Student: The target is a DUF1638 domain-containing protein from Alphaproteobacteria: MDMDRIVPEGEPPVESGFPAKERSNREKVHVIACGAIAREILAVCRQHGLDHIDLNCLPAIWHAYPQKIVPGLEKAVAEARENGFEKIFFAYADCGTGGDIDRLCEREGIARIEGPHCYSFFAGNEAFADRADEDLFSFFLTDFLARQFEAFVIEPLGLDRHPELKALYFGNYRKLVYLSQEEDEALQEKARAAAAYLGLDYEYRFTGYGDLTQALRSA

The starting nanobody, numbered sequentially, is: QVKLEESGGGLVQAGRSLRLSCAASEHEFSDSTMGWFRQAPGKERESVAVIYNARRSPSYADSVKGRFTISRDNAKKTLYLQMNSLKPEDTAVYYCAASRRSDGPDLSWGQGTQVTVSS

Folding the sequences together gives this model.
């Protein structure tokens, strides 16, 4: 079986110098994740030797359309069970579904990574919650959103076509906080430019992978 | 989600005044950035006025500065647009819109109210 066909969309295969440990689907943990965190999941798996993780990514664009997430997860769960996976884990926070992911988890007996948003678990959910007053008016970027700001923020909100809506969309925010998973000067410059574009103050915080690491190790 | 209903439109003579209202249905009215937008026949929608939380002064389109005033009454959960010295060029459907801070930027729009300014 060509293992490259299960690598998430938009990510290169795992490093070719390391032979994959062959496992049946029954022996694996099938992780269904937002494509926006695929790079970080693969990095954690590589760093910690998690060769039992089988990653299935759903479209990152659903970050902008949260009502699509639960139906997509339902379909992916059904397909995973048909393919013989016995353990399924969601690498999804609530992601703006208003608790619908948790209701799905209860119905299906599936666990998910804790937290209201991916940027919360990247910062560490406890540490993120401890800053709630300081971050009350903050708009957060991860590495993914810094990299893909135009495609995942500007275009879905129509700001390229309707710049007059920018003040309305972002008038409730004071600053943009870039919560970085990996330190990259080019992404820091992109995040700073995004803050300037939105008319927001800029703050940089390096987080690494936060709660994601332990969630995947325990899955 | 905030439900928004505009009222107060109608036919008015040039030089006169009109006051639009936008009633909001829910809890987070005072924290919302809100605005009035308009679309004239055959034209693109444009921003008219935006009101922010208490830390910023409202903003206005150049074409309405000095004539229009945006305001809100948090107790009544109502946004207003006072339109003075109306011109035929102000003829349009006027929409209110609200944004909330929650999990990301999102907008609610009213259904619109027609303002027609006769010369």
């Amino acid at each position: 079986m060509d293992m490259d066909r299960i690598v998430p969309e938009g990510e290169p295969p795992v490093e070719s110098g390391f032979p994959a440990k062959e496992r049946s689907n029954r022996e694996k943990v099938h992780v269904i994740a937002c494509g926006a965190i695929a790079r970080e999941i693969l990095a954690v798996c590589r760093q910690h030797g998690l060769d039992h993780i089988d990653l299935n990514c759903l479209p990152a664009i659903w970050h902008a359309y949260p009502q699509k997430i639960v139906p997509g997860l339902e379909k992916a769960v059904a397909e995973a069970r048909e393919n013989g996976f016995e353990k399924i884990f969601f690498a999804y926070a609530d992601c703006g579904t208003g608790g619908d992911i948790d209701r799905l988890c209860e119905r299906e007996g599936i666990a998910r990574i804790e937290g209201p948003h991916c940027y919360s678990f990247f910062a560490g959910n406890e540490a993120f919650a401890d800053r709630a007053d300081e971050d009350l008016f903050s708009f957060f970027l991860t590495d993914f959103l810094a990299r893909q700001f135009e495609a995942f923020v500007i275009e879905p909100l129509g700001l390229d076509r309707h710049p007059e809506l920018k003040a309305l969309y972002f008038g409730n925010y004071r600053k943009l906080v870039y919560l970085s998973q990996e330190e990259d000067e080019a992404l820091q410059e992109k995040a700073r430019a995004a803050a300037a574009y939105l008319g927001l103050d800029y703050e940089y915080r390096f987080t690494g992978y936060g709660d994601l690491t332990q969630a995947l190790r325990s899955a | 989600q905030v439900k928004l209903e505009e009222s107060g439109g109608g036919l008015v003579q040039a030089g006169r005044s009109l006051r639009l209202s936008c009633a909001a249905s829910e809890h987070e009215f005072s924290d919302s950035t809100m605005g009035w937008f308009r679309q004239a026949p055959g034209k693109e929608r444009e921003s008219v006025a935006v009101i922010y939380n208490a830390r910023r002064s409202p903003s206005y389109a150049d074409s309405v500065k000095g004539r229009f005033t945006i305001s809100r009454d948090n107790a009544k959960k109502t946004l207003y647009l006072q339109m003075n010295s109306l011109k035929p060029e102000d003829t349009a459907v006027y929409y209110c819109a609200a944004s909330r801070r929650s999990d990301g930027p999102d907008l609610s729009w009213g259904q619109g109210t027609q303002v027609t300014v006769s010369s």

Tutor: All structures and binding effects here are computational predictions, not measurements.

Student: How does S102I/D106W/L107W, in the binder's CDR3, fare?

Tutor: It ranks lower than the starting design, which remains the baseline. Ser102 and Asp106 only graze the target, but Leu107 rests against target Leu165, Leu168 and Tyr169. Tryptophan may be too bulky there, though the mutant has no reliable placement and no single edit can be blamed.

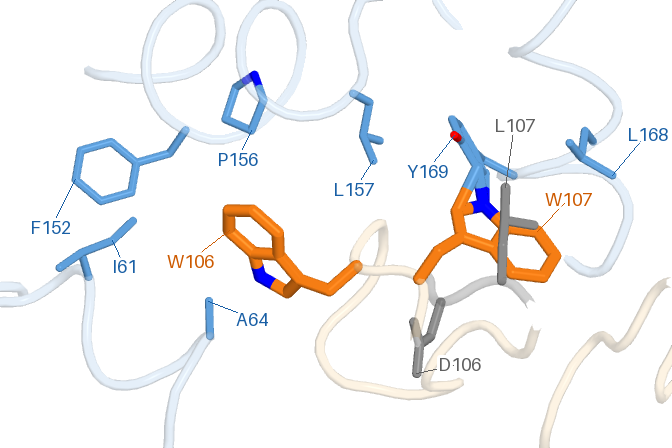
L107W and D106W near target Leu157, Leu168 and Tyr169, with old side chains gray, new ones orange and target residues blue. Each close-up shows one of several predicted models, with close polar atoms joined by dashes; some don't hold up in repeat predictions, and the text doesn't count them.

Student: What about T33N in CDR1?

Tutor: It is expected to enhance affinity greatly and becomes the baseline. Thr33 hydrogen-bonds to target Gly171 and Asn172. Asn33 keeps a bond to Asn172 and contact with Leu168, and adds a bond to the Leu168 backbone. The binder shifts: its Val50 meets target Ala167 and Leu168, and its Arg55 no longer sits close to the like-charged target Arg174. The gain may reflect this whole reseating, even though binder Ser99 loses hydrogen bonds.

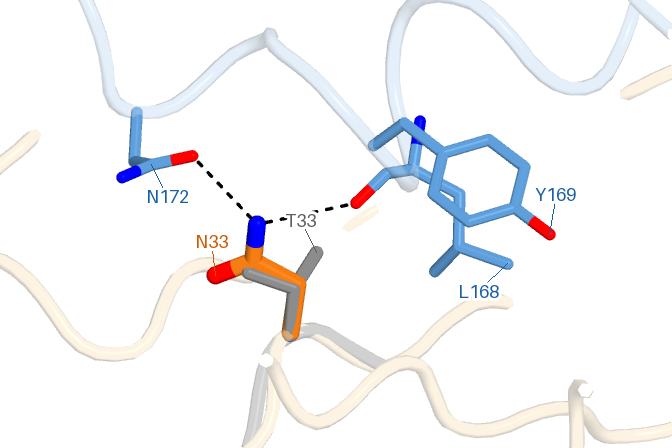
T33N beside target Leu168, Tyr169 and Asn172, with the old binder laid onto the new pose.

Student: And N33Q/V50K, in CDR1 and CDR2?

Tutor: The calculation strongly disfavors it and finds no dependable binding arrangement. Glutamine may be too long for Asn33's hydrogen bonds, while lysine brings a charge where Val50 meets nonpolar target Ala167 and Leu168. Either could be responsible.

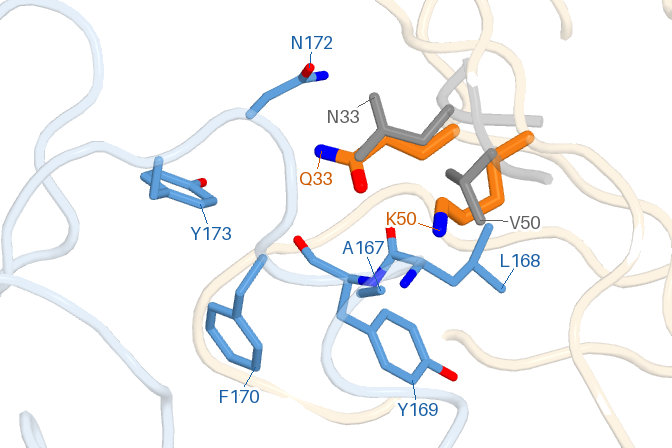
N33Q and V50K near target Ala167, Leu168 and Asn172.

Student: What does Y52V/L107I do?

Tutor: It ranks far lower, and its placement is uncertain. In CDR2, Tyr52 lies against target Gly171 and Asn172, and valine probably cannot cover that surface. Isoleucine keeps Leu107's hydrophobicity but branches nearer the backbone, which might fit target Leu165, Leu168 and Tyr169 less well.

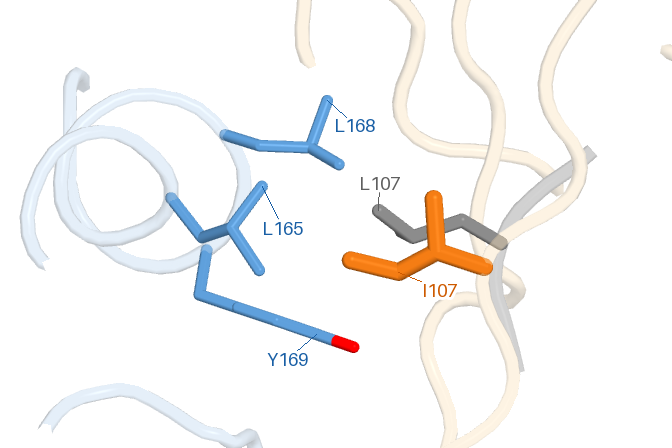
L107I beside target Leu165, Leu168 and Tyr169.

Student: How about D106I alone?

Tutor: It is a much poorer predicted binder. Asp106 has no consistent target contact, and isoleucine merely brushes target Tyr169. Binder Arg56 loses contact with target Arg174, but that also separates like charges, so the contacts do not really explain the drop.

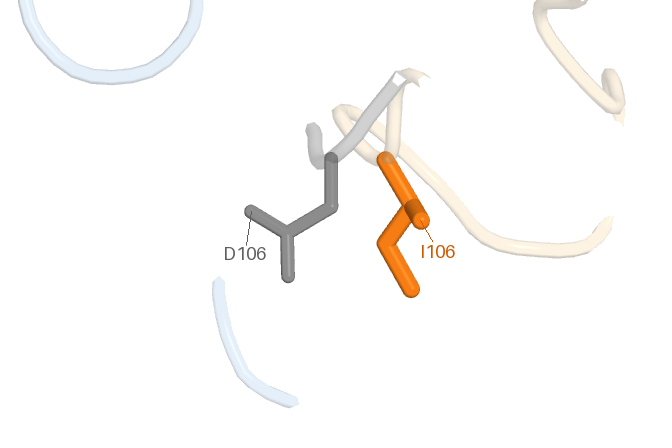
D106I, with no target residue close enough to be drawn.

Student: What happens with N33S/Y52W?

Tutor: It is expected to reduce affinity. Trp52 covers target Gly171 and Asn172 as tyrosine does, whereas Ser33 loses the hydrogen bonds to target Leu168 and Asn172. Serine's shorter reach is the likelier cause, although neither edit is tested alone.

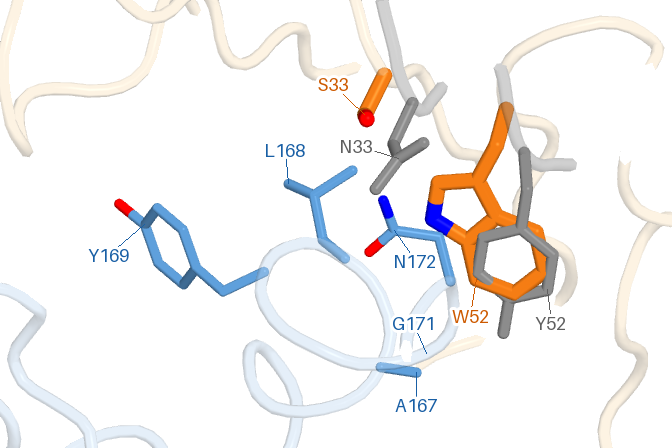
Y52W and N33S near target Leu168, Gly171 and Asn172.

Student: And R55G in CDR2?

Tutor: This mutant ranks far lower, with no convincing model of the complex. Arg55 only skims target Phe137 and Arg174, so lost contacts explain little. Glycine might make the loop too flexible.

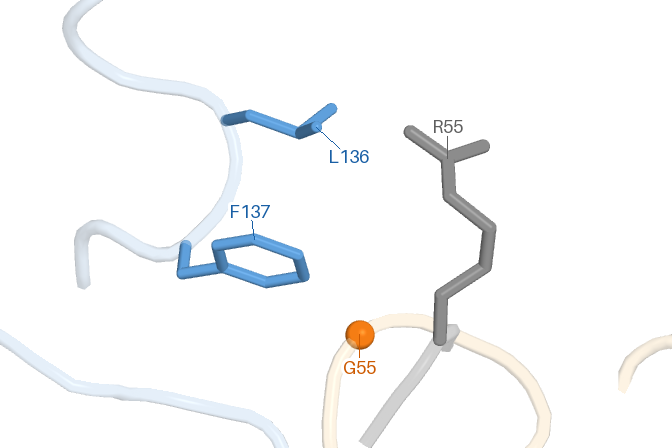
R55G near target Leu136 and Phe137, with the mutant laid onto the baseline's pose.

Student: What comes of S99A/D103R/D106I in CDR3?

Tutor: It is a better predicted binder, and all three edits enter the baseline. Ser99 touches target Leu168, and Ala99 meets Tyr169 too, plausibly because a methyl group suits these hydrophobic neighbors. Arg103 and Ile106 just graze target Gly96 and Tyr169, respectively, where the aspartates had no lasting contact. Binder Arg101 gains target Phe139 and Leu157, and binder Arg56 bonds to the target Asn172 backbone, though a few other contacts go. D106I alone is disfavored, so either its companions outweigh it or its effect depends on them.

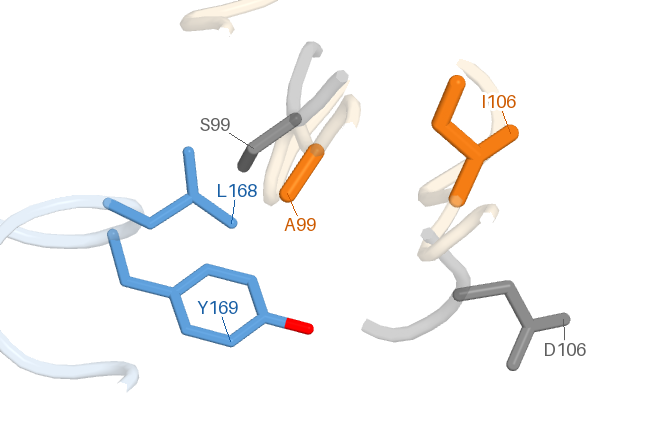
S99A and D106I with target Leu168 and Tyr169.

Student: What about G35P/Y52D, in CDR1 and CDR2?

Tutor: It is strongly disfavored, and the binder finds no clear position. Gly35 lies at the fringe of target Leu168, and proline could distort the backbone there. Aspartate replaces the ring covering target Gly171 and Asn172 with a small charged group.

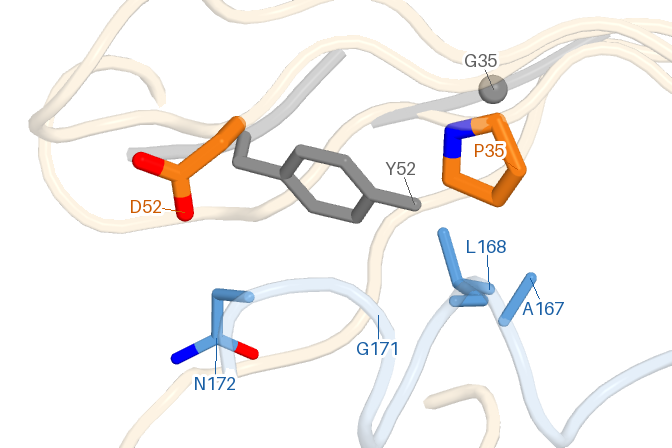
Y52D and G35P near target Leu168, Gly171 and Asn172, with the mutant laid onto the baseline's pose.

Student: How does N33T fare on this baseline?

Tutor: It is expected to reduce affinity sharply. Threonine still touches target Leu168 but lacks asparagine's hydrogen bond to that backbone, and binder Arg101 loses target Phe139. Asparagine now beats threonine in two backgrounds, suggesting that this bond helps seat the binder.

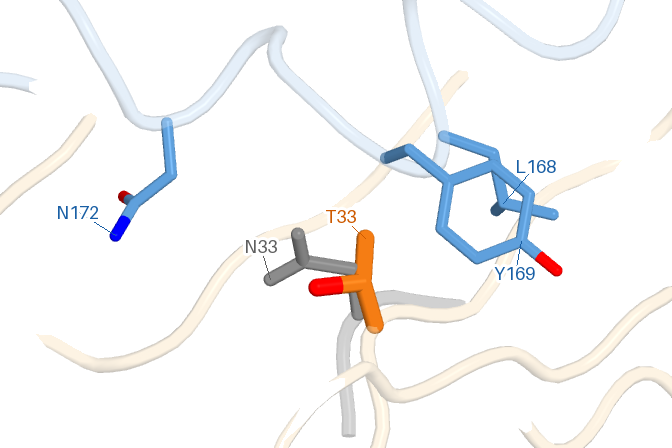
N33T beside target Leu168, Tyr169 and Asn172.

Student: And Y52E/R56S, both in CDR2?

Tutor: It ranks far lower and yields no trustworthy complex. Besides losing the Tyr52 ring, it removes Arg56, which lies along target Phe137, Asn172 and Arg174 and bonds to the Asn172 and Tyr173 backbones. Serine is probably too short to do that, so relieving the like-charge pairing with Arg174 may be poor compensation.

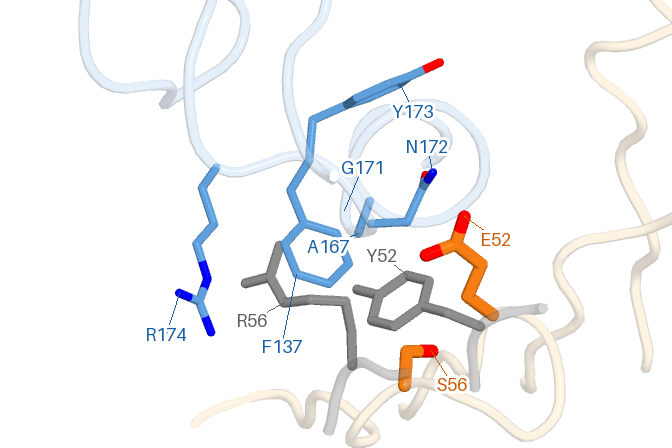
R56S and Y52E near target Phe137, Gly171, Asn172 and Arg174, with the mutant laid onto the baseline's pose.

Student: What does Y52G/A54H do in that loop?

Tutor: It makes a much poorer predicted binder. Gly52 retains only a faint touch on target Asn172, and His54 loses alanine's light contact with that residue. Binder Ser59 and Pro105 pick up contacts, but binder Asn33 stops resting against target Leu168, and binder Arg101 leaves target Phe139 and Leu157. The missing ring may let the interface slip.

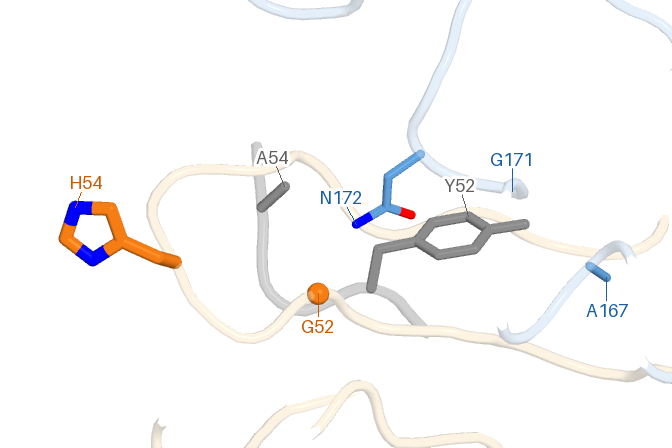
Y52G and A54H near target Ala167, Gly171 and Asn172.

Student: How about A97D, at the base of CDR3?

Tutor: The calculation strongly disfavors it and cannot place the binder reliably. Ala97 sits at the edge of target Leu168. Aspartate would probably bury a charge beside that leucine, at a cost in lost hydration.

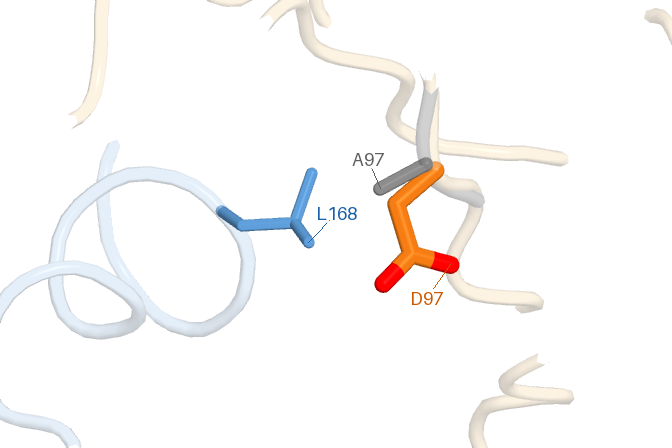
A97D near target Leu168, with the mutant laid onto the baseline's pose.

Student: What happens with R101M/P105L in CDR3?

Tutor: It is expected to enhance affinity, and both edits join the baseline. Met101 keeps arginine's contacts with target Leu157, Tyr169, Phe170 and Tyr173, giving up Phe139 and a hydrogen bond to Tyr173. An uncharged chain plausibly suits this hydrophobic pocket. Pro105 hardly reaches target Ala64, whereas Leu105 nestles against target Ala64, Pro156 and Leu157 and forms a backbone-to-backbone hydrogen bond with Ala64. The credit belongs to the pair.

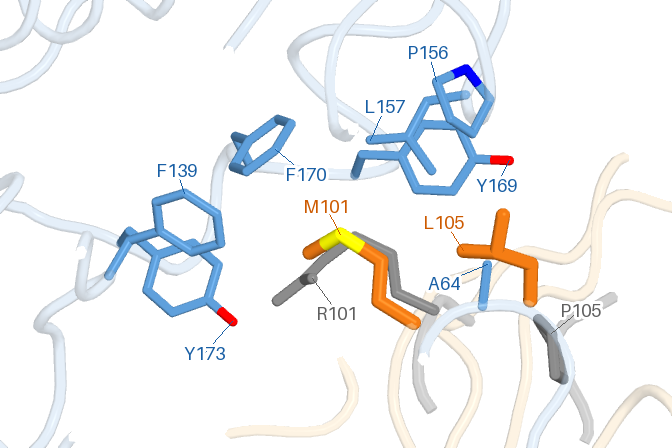
R101M and P105L among target Ala64, Pro156, Leu157, Tyr169, Phe170 and Tyr173.

Student: And N33R/G104L, in CDR1 and CDR3?

Tutor: It ranks far lower. Arg33 still bonds to target Asn172, but its backbone partner changes from Leu168 to Tyr169. Gly104 skims target Ala64 and Pro66, while Leu104 contacts and bonds to target Tyr169. Despite some new contacts, binder Met101 loses target Leu157, Tyr169 and Phe170, suggesting that the larger side chains push it out of its pocket.

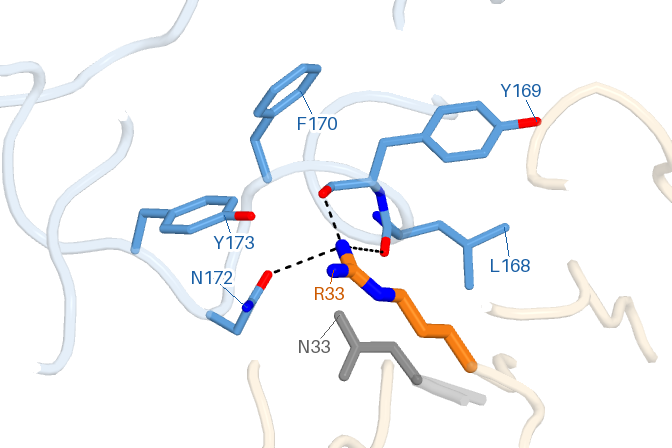
N33R near target Leu168, Tyr169 and Asn172.

Student: What about R55I/R56A/A99V, across CDR2 and CDR3?

Tutor: It is a far poorer predicted binder, with no settled placement. Arg55 only brushes target Phe137, but alanine at 56 is unlikely to replace arginine's contacts with target Phe137, Asn172 and Arg174. Valine could also crowd the spot where Ala99 meets target Leu168 and Tyr169.

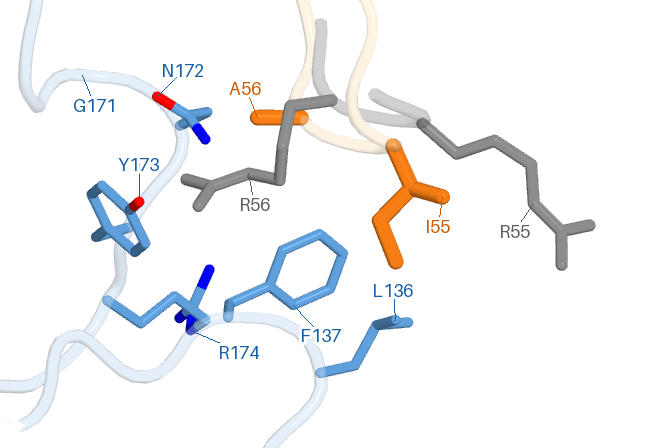
R56A and R55I near target Phe137, Asn172 and Arg174, with the mutant laid onto the baseline's pose.

Student: How does R100E/G104D/L105Y in CDR3 fare?

Tutor: It is disfavored. Glu100 loses arginine's light touch on target Tyr169, and Asp104 rests against target Pro66, which glycine only grazes. Tyr105 keeps target Leu157, reaches Tyr169 and bonds to Tyr173, but gives up Ala64 and Pro156. Binder Met101 again loses target Leu157, Tyr169 and Phe170, perhaps because the tyrosine competes for its pocket.

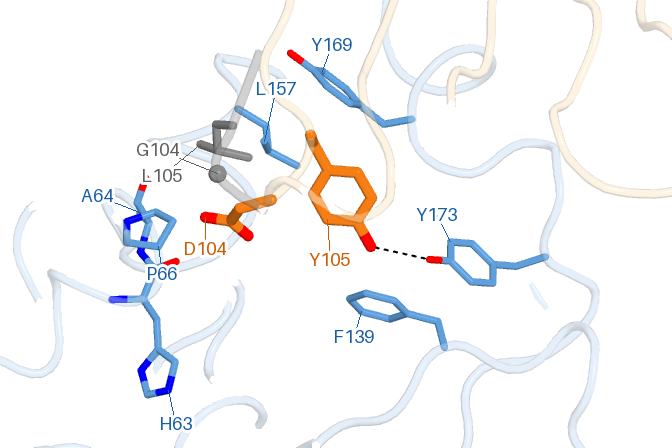
L105Y and G104D near target Ala64, Pro66, Leu157, Tyr169 and Tyr173.

Student: Which design is best overall?

Tutor: The one carrying T33N/S99A/R101M/D103R/P105L/D106I, which ranks far higher than the start and has a confidently modelled interface: QVKLEESGGGLVQAGRSLRLSCAASEHEFSDSNMGWFRQAPGKERESVAVIYNARRSPSYADSVKGRFTISRDNAKKTLYLQMNSLKPEDTAVYYCAAARMSRGLILSWGQGTQVTVSS

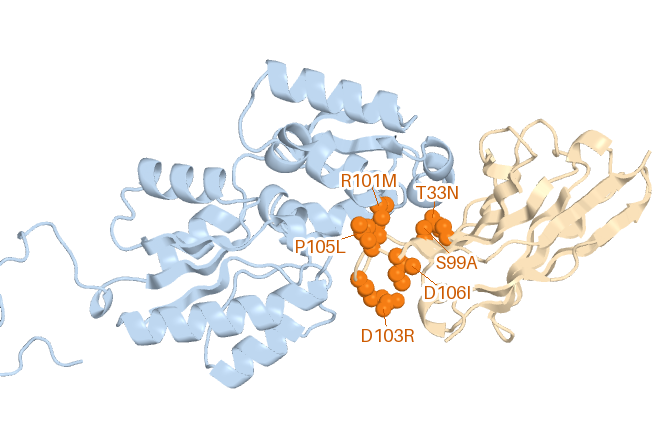
The final complex, with the target pale blue, the binder pale orange and side chains that differ from the start as orange spheres.

Student: What does this target want from a binder?

Tutor: The predictions favor hydrophobic cover of the target's helical stretch from Glu164 to Phe170, with precise hydrogen bonds alongside. Binder Phe37, Val50, Ala99, Leu107 and Trp109 cover target Leu165 and Leu168 between them, and binder Arg45 forms a salt bridge with target Glu164. Asparagine at 33, which bonds to target Leu168 and Asn172, is the best-supported choice.

On evidence from combined edits, they also favor an aromatic ring at 52 over target Gly171 and Asn172, arginine at 56 reaching the Asn172 backbone, and flexible nonpolar side chains at 101 and 105 around target Leu157. They argue against charges at 50, 52 or 97, glycine at 55, and added bulk that displaces Met101, even when it brings new contacts.